# Shaping a nanobody against a bacterial antibiotic biosynthesis monooxygenase

The starting design is a nanobody that lays its CDR3 loop along a strand of its target, a bacterial antibiotic biosynthesis monooxygenase.

Target sequence: MSQLTNLAFFRARRRQTEALGAALAALVEPTRGEAGCLNYDLHQSLENAEIWFVYENWRSMQDLDSHMKSVHLRAFLTAAPTLVEGDIDLRRFTMISTPATR

Starting nanobody: EVQLVESGGGLVQPGGSLRLSCAASGFTFSDFAMSWVRQAPGKGLEWVATISSKNGKTYYVDSVKGRFTISRDNAKKSLYLQMNSLRAEDTAVYYCARGILIKTTGGFPVFIDHRGQGTLVTVSS

Modelled complex:
Amino acid sequence: MSQLTNLAFFRARRRQTEALGAALAALVEPTRGEAGCLNYDLHQSLENAEIWFVYENWRSMQDLDSHMKSVHLRAFLTAAPTLVEGDIDLRRFTMISTPATR
Amino acid sequence: EVQLVESGGGLVQPGGSLRLSCAASGFTFSDFAMSWVRQAPGKGLEWVATISSKNGKTYYVDSVKGRFTISRDNAKKSLYLQMNSLRAEDTAVYYCARGILIKTTGGFPVFIDHRGQGTLVTVSS
């Protein structure tokens, strides 16, 4: 089965860049502990520091669906309306190339 | 404190119309996506419609498309739901809700952090 890739983009509200980053960082270890999570990597844009990006790969859509119901993600989403400017943008892909093994 | 106060509910015949209003206070209204959700007797919450803060785009559950129109007036800090061609299955308590829109194909189009106490809409002969 092909891996499911989820790309999540966030723009911080004015003066909320570090708070959003901290809230996203708090998701990293709990998410990496979920069954089916292959990676969960938080990034900050070099060009616009208020933009954050999470690169995620999951073994299946069911595992991503379980993640969307997790306590830690729902806690983040409760805080998100005051941290995130505009909408959260999720983009889903099937990985076509073989994952790197480093 | 975030406050959302709904009004405009009532008893209406099938095929009729109602306009719901929501007065918002305690936050910068124009910065947030706003939604209507409803709870029919004995049922869970159902998402009805959302209007984005950023571009004013609107989103509807399939069962209300073409009949309901969500709108907002940022100067008056108000959210509206125009409901036309009402049906018995539209009977519910309607809640004004603040939240964040999650853009994805299928899944959770909005996550709500605050809602009001609701206004009852009854569609009955």

Numbering runs sequentially along each chain, without an antibody scheme. Binder L101 and K103 form backbone hydrogen bonds with the target strand spanning I88 to L90. Binder I100 and I102 pack against that strand and the neighbouring helical stretch, where F111 and D113 also rest. In CDR1, D31 forms a salt bridge with target R13, and F32 meets target R13, P81 and T82.

All structures and outcomes here are predictions, with no measured affinities behind them.

## I to F at position 102, D to I at position 113

Q: What comes of a ring at 102 and a nonpolar residue at 113?

A: The mutant ranks far lower. I102 fits against target L77, I88 and L90, and D113 against target P81, but the mutant cannot be reliably placed. The ring may be too bulky, though either mutation could be responsible.

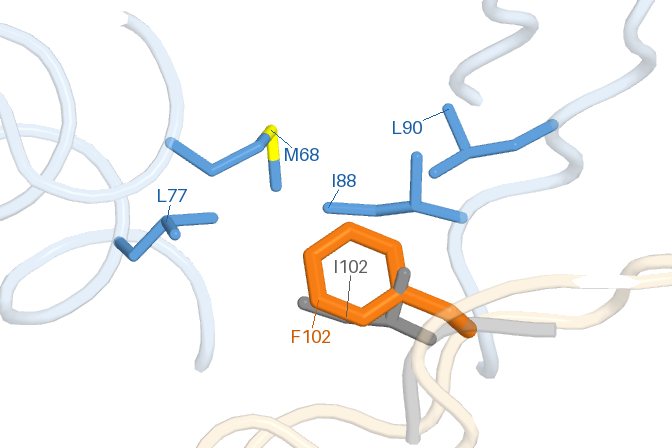
I to F at position 102, with the old side chain gray, the new one orange, and target M68, L77, I88 and L90 blue. Here and below, any dashes link polar atoms that lie close in one sampled model; the text counts only contacts that most of the models share.

## D to L at position 31, L to N at position 101

Q: What if 31 becomes nonpolar while 101 becomes polar?

A: This pair ranks higher and becomes the working design, the base for further mutations. L31 gives up the salt bridge but keeps the backbone hydrogen bond to target R13, and packs against R13 and T82. N101 adds a hydrogen bond to target D87, while binder D113 leaves target P81. Either mutation could supply the gain.

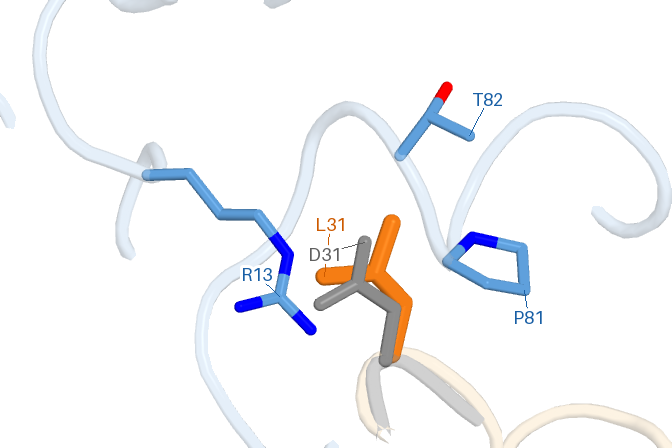
D to L at position 31 near target R13, P81 and T82, with the old binder laid onto the new pose.

## S to A at position 53, P to F at position 109

Q: Do alanine at 53 and phenylalanine at 109 matter?

A: Together they rank higher, and both are kept. Position 53 loses only a faint touch on target R13 and G86, though neighbouring S52 loses its hydrogen bond to target D87. F109 reaches target M68, where proline had no lasting partner. That hydrophobic contact plausibly helps.

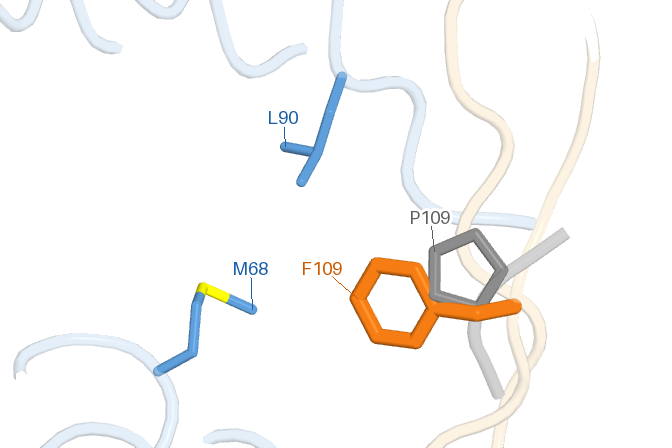
P to F at position 109, with target M68 and L90.

## L to V at position 31, F to L at position 111

Q: How do the smaller valine at 31 and leucine at 111 fare?

A: They rank far lower. V31 adds contact with target P81 but loses the hydrogen bond to R13, and L111 keeps target L77 but not R74. Binder I102 and F109 also lose packing, suggesting a wider loosening that a new bond from D113 to target T78 cannot offset.

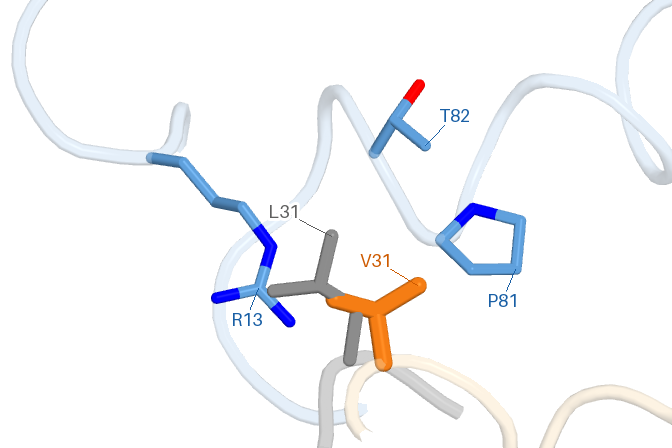
L to V at position 31, with target R13, P81 and T82.

## K to R at position 103

Q: Can arginine stand in for lysine at 103?

A: The rank is about level, and lysine stays. R103 loses contact with target D89 but keeps the backbone bonds to I88 and L90, which may matter more than the choice of positive side chain.

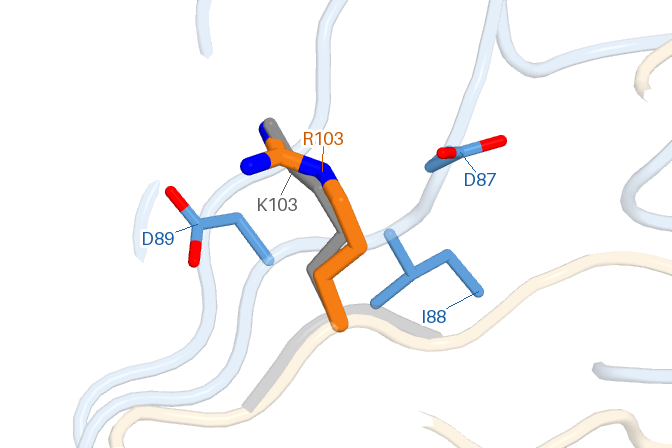
K to R at position 103, with target D87, I88 and D89.

## I to L at position 100, F to V at position 109

Q: What follows from leucine at 100 and valine at 109?

A: A lower rank. L100 trades target A80 and V84 for L77, and V109 no longer reaches target M68. Binder N101 loses its backbone bond to target I88, so the altered branching next door may disturb strand pairing.

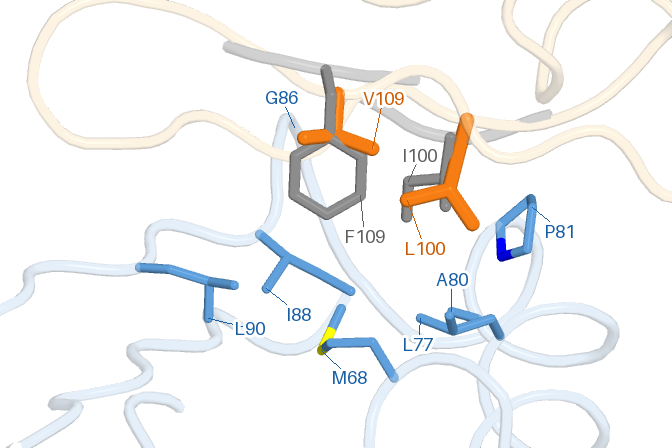
I to L at position 100 and F to V at position 109, with target M68, L77, A80, P81 and I88.

## I to V at position 100, T to F at position 104

Q: Suppose 100 shrinks to valine while 104 grows to phenylalanine?

A: This mutant ranks lower. F104 settles against target L90, which threonine only grazed, but V100 exchanges target A80, P81 and V84 for L77. The losses at 100 probably outweigh the added packing.

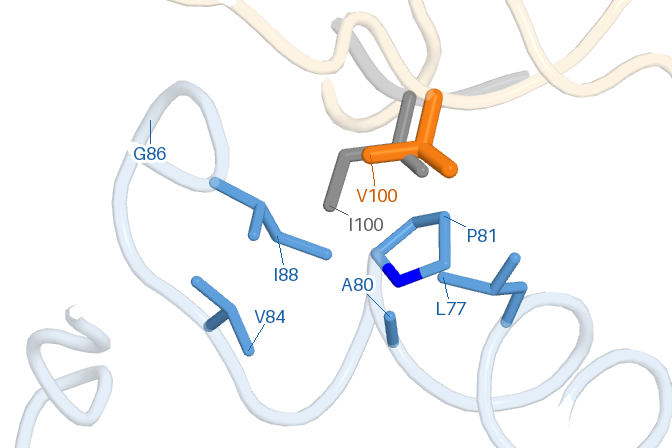
I to V at position 100, with target L77, A80, P81, V84 and I88.

## I to H at position 100, F to E at position 111

Q: How does the target receive histidine at 100 and glutamate at 111?

A: The pair ranks far lower, and no dependable binding arrangement emerges. The original side chains cover nonpolar surface including target L77, P81 and I88, where polar groups would likely shed water without finding partners.

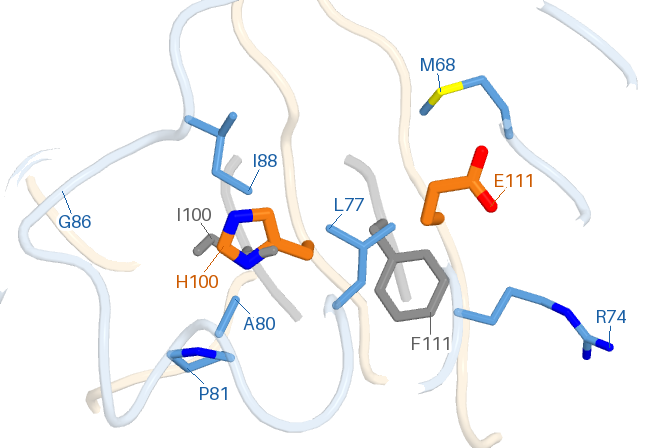
I to H at position 100 and F to E at position 111, with target R74, L77, P81 and I88.

## N to I at position 101

Q: What does isoleucine alone do at 101?

A: It ranks higher and joins the working design. The side-chain hydrogen bond to target D87 goes, while packing on D87 and the backbone bond to target I88 remain. The contacts do not explain the gain, but isoleucine branches at its beta carbon, which may favor the extended backbone needed for strand pairing.

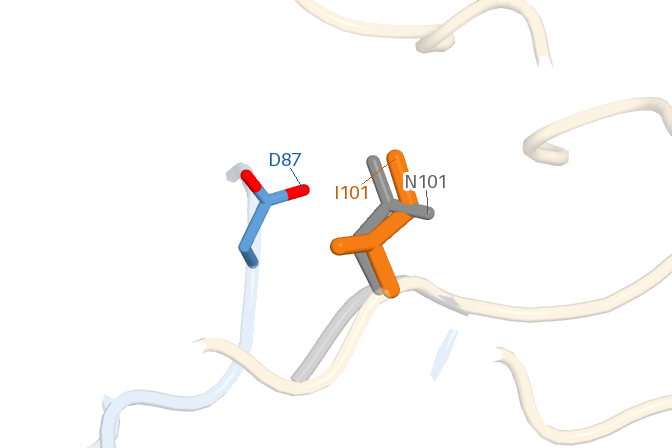
N to I at position 101, beside target D87.

## I to Y at position 101

Q: And tyrosine at 101?

A: It ranks far lower. Y101 still touches target D87 but loses the backbone bond to I88, and binder K103 loses its salt bridge to D87. Despite new contacts elsewhere, the large ring appears to push the pairing out of line.

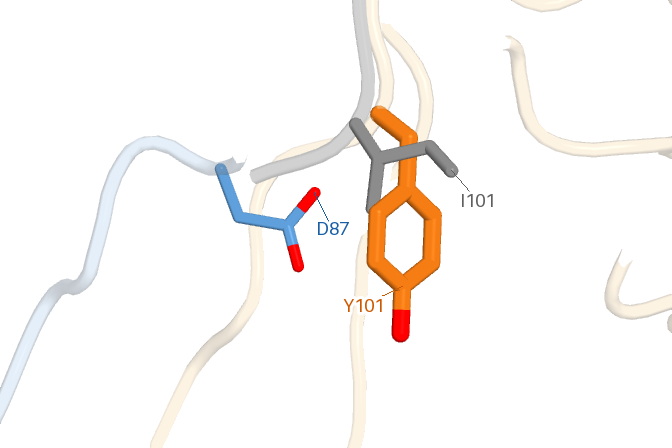
I to Y at position 101, beside target D87.

## I to K at position 102, T to W at position 104

Q: Where do lysine at 102 and tryptophan at 104 take the design?

A: Far lower in rank, with its placement left uncertain. Lysine brings a charge to where I102 meets target L77, I88 and L90, which is probably costly. Tryptophan might also crowd L90.

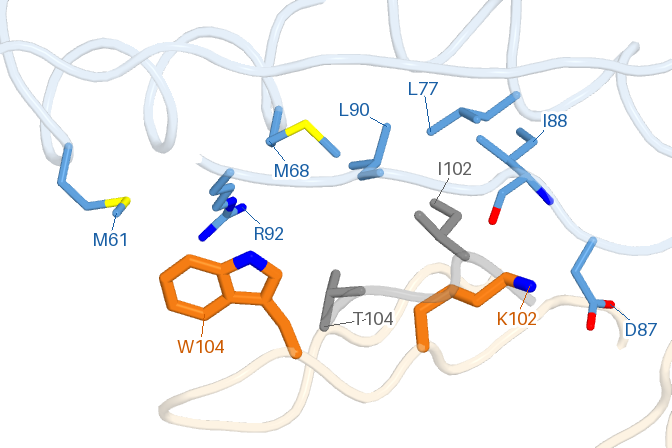
I to K at position 102 and T to W at position 104, laid onto the earlier design's pose near target L77, I88, L90 and R92.

## L to E at position 31, T to D at position 105

Q: What do acidic side chains at 31 and 105 bring?

A: The rank hardly moves, and neither is kept. E31 forms a salt bridge with target R13, while D105 forms one with target R91 and bonds to the R92 backbone. Leucine's packing disappears, however, and exposed ion pairs may earn little in competition with water.

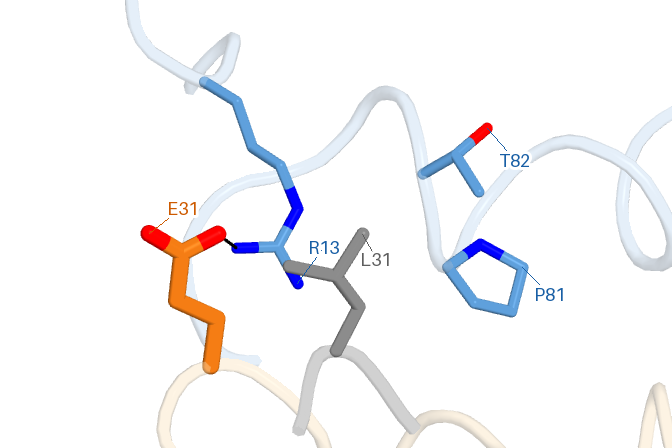
L to E at position 31, with target R13, P81 and T82.

## K to L at position 54

Q: Does it matter if lysine at 54 becomes leucine?

A: The mutant ranks about the same, so K54 remains. Either side chain rests against target G86, suggesting that this CDR2 contact does not depend on charge.

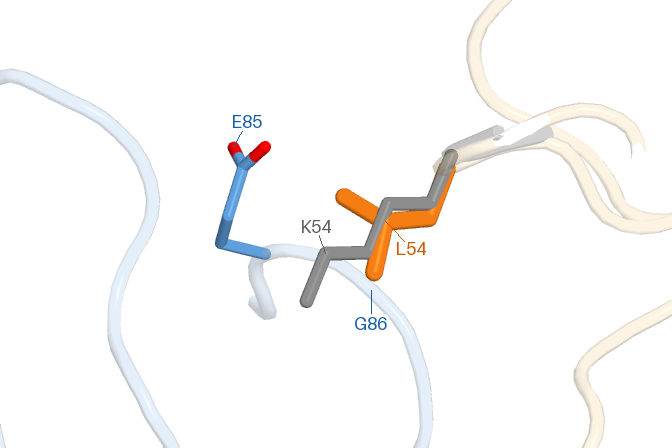
K to L at position 54, with target E85 and G86.

## L to D at position 31, I to L at position 101

Q: What happens when the starting aspartate at 31 and leucine at 101 return?

A: The design ranks far lower. D31 regains the salt bridge to target R13 but loses the backbone bond there and contact with T82. L101 makes the same contacts as isoleucine, yet binder K103 loses its salt bridge to target D87. The two mutations' effects cannot be separated.

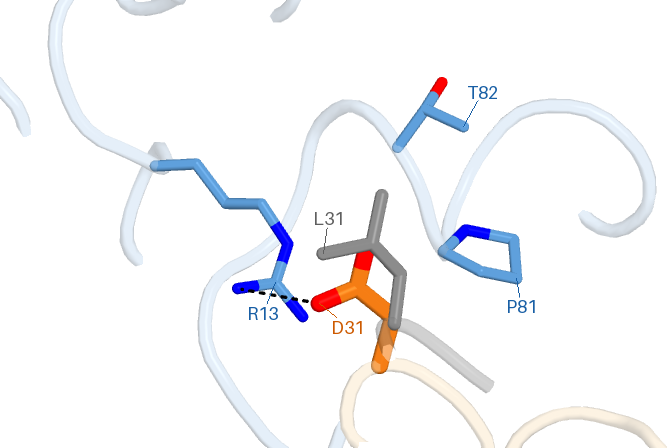
L to D at position 31, with target R13, P81 and T82.

## F to L at position 32, I to L at position 100

Q: How does leucine serve at both 32 and 100?

A: A far lower rank results. L32 still meets target P81, while L100 shifts from target A80 to L77. As in the earlier L100 mutant, backbone bonds to target R13 and I88 vanish, casting suspicion on position 100.

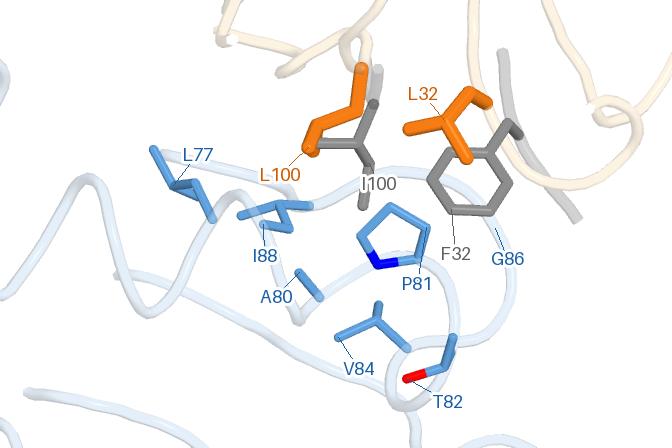
F to L at position 32 and I to L at position 100, with target L77, A80, P81, T82 and I88.

## L to D at position 31, T to D at position 105

Q: What about aspartate at both 31 and 105?

A: The rank is essentially unchanged, and the working design stands. D31 keeps the backbone bond to target R13 without leucine's packing, and D105 engages target R91 and the R92 backbone. This hints that L101 drove the earlier fall alongside D31, although D105 could be compensating here.

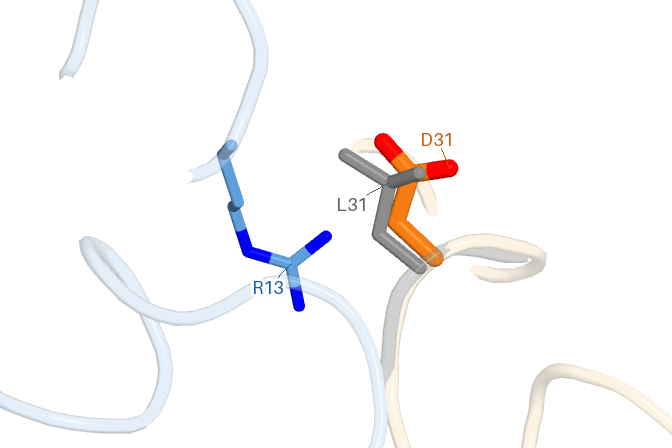
L to D at position 31 beside target R13, with the old binder laid onto the new pose.

## F to Y at position 32, I to N at position 100

Q: What do the polar groups of tyrosine at 32 and asparagine at 100 change?

A: They send the rank far lower. Y32 gains hydrogen bonds to target R13 and G86, but N100 abandons target A80, P81 and I88 and merely brushes D87. Binder I101 also comes unpaired. The new bonds seem unable to replace that anchoring.

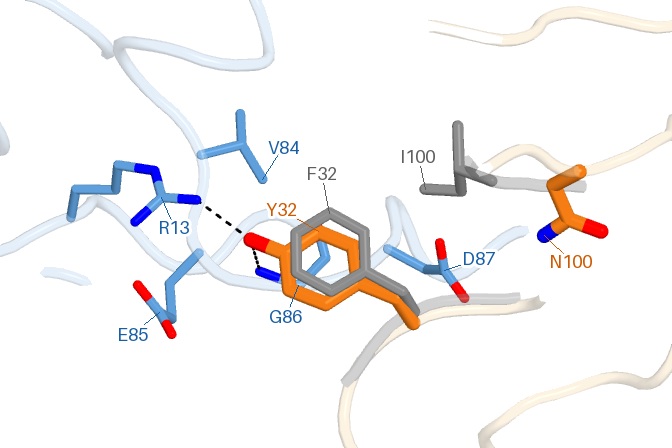
F to Y at position 32 and I to N at position 100 near target R13, G86 and D87, with the old binder laid onto the new pose.

## I to W at position 100, F to S at position 111

Q: Can bulk be redistributed, with tryptophan at 100 and serine at 111?

A: This mutant ranks far lower and finds no convincing position on the target. Tryptophan may overfill the space by target A80, P81 and I88, while serine is probably too small to cover R74 and L77.

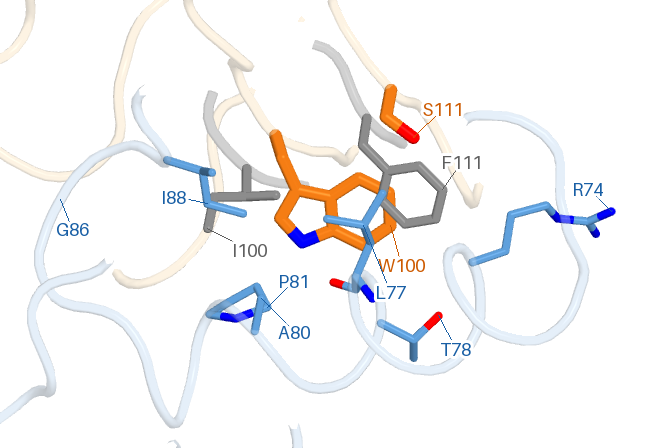
I to W at position 100 and F to S at position 111, with target R74, L77, A80, P81 and I88.

## K to M at position 103, F to Q at position 111

Q: How do methionine at 103 and glutamine at 111 compare?

A: They rank lower. M103 preserves the backbone pairing but cannot form the salt bridge to target D87, and Q111 retains target L77 while losing R74. Either loss could account for the drop.

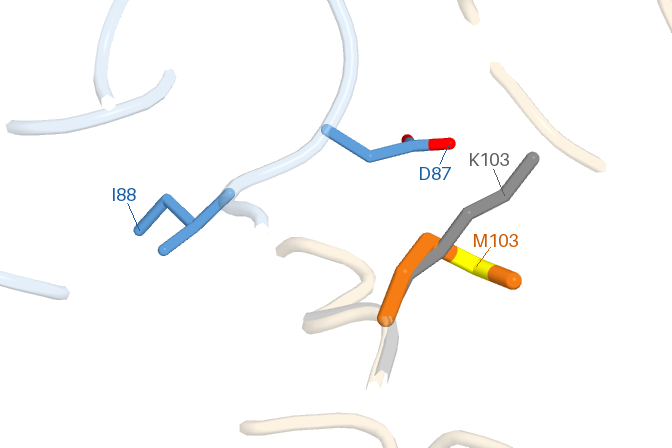
K to M at position 103, with target D87 and I88.

## The final design and what the target wants

The best design carries D to L at position 31, S to A at position 53, L to I at position 101 and P to F at position 109. It ranks far higher than the start, and its interface is confidently predicted.

Final nanobody: EVQLVESGGGLVQPGGSLRLSCAASGFTFSLFAMSWVRQAPGKGLEWVATISAKNGKTYYVDSVKGRFTISRDNAKKSLYLQMNSLRAEDTAVYYCARGIIIKTTGGFFVFIDHRGQGTLVTVSS

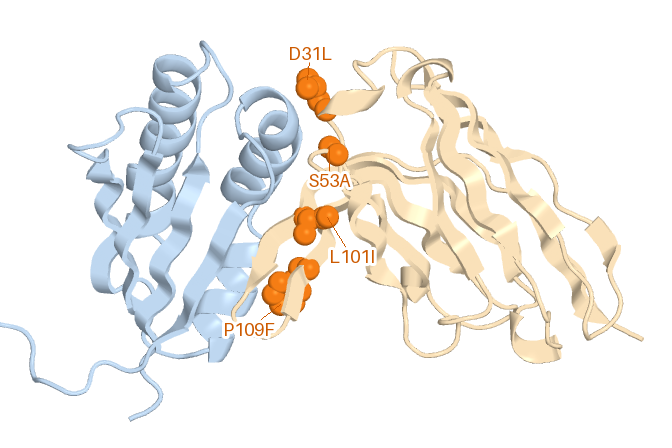
The final complex, with the target pale blue, the binder pale orange and side chains that differ from the start as orange spheres.

The predictions favor a CDR3 that pairs its backbone with target I88 and L90 and presents isoleucines at 100, 101 and 102. I100 and I102 cover nonpolar surface between helix and strand, while I101, the only one tested in isolation, may steady the pairing. They also favor a positive side chain at 103 near target D87, and phenylalanine at 111 against target R74 and L77.

The periphery looks more forgiving. L31 and F109 each arrive in a favorable pair, 54 accepts lysine or leucine, and acids at 31 and 105 together change little. The predictions discourage tyrosine at 101 and, on the evidence of paired mutations, reshaped or polar side chains at 100 and 102 and smaller or polar ones at 111.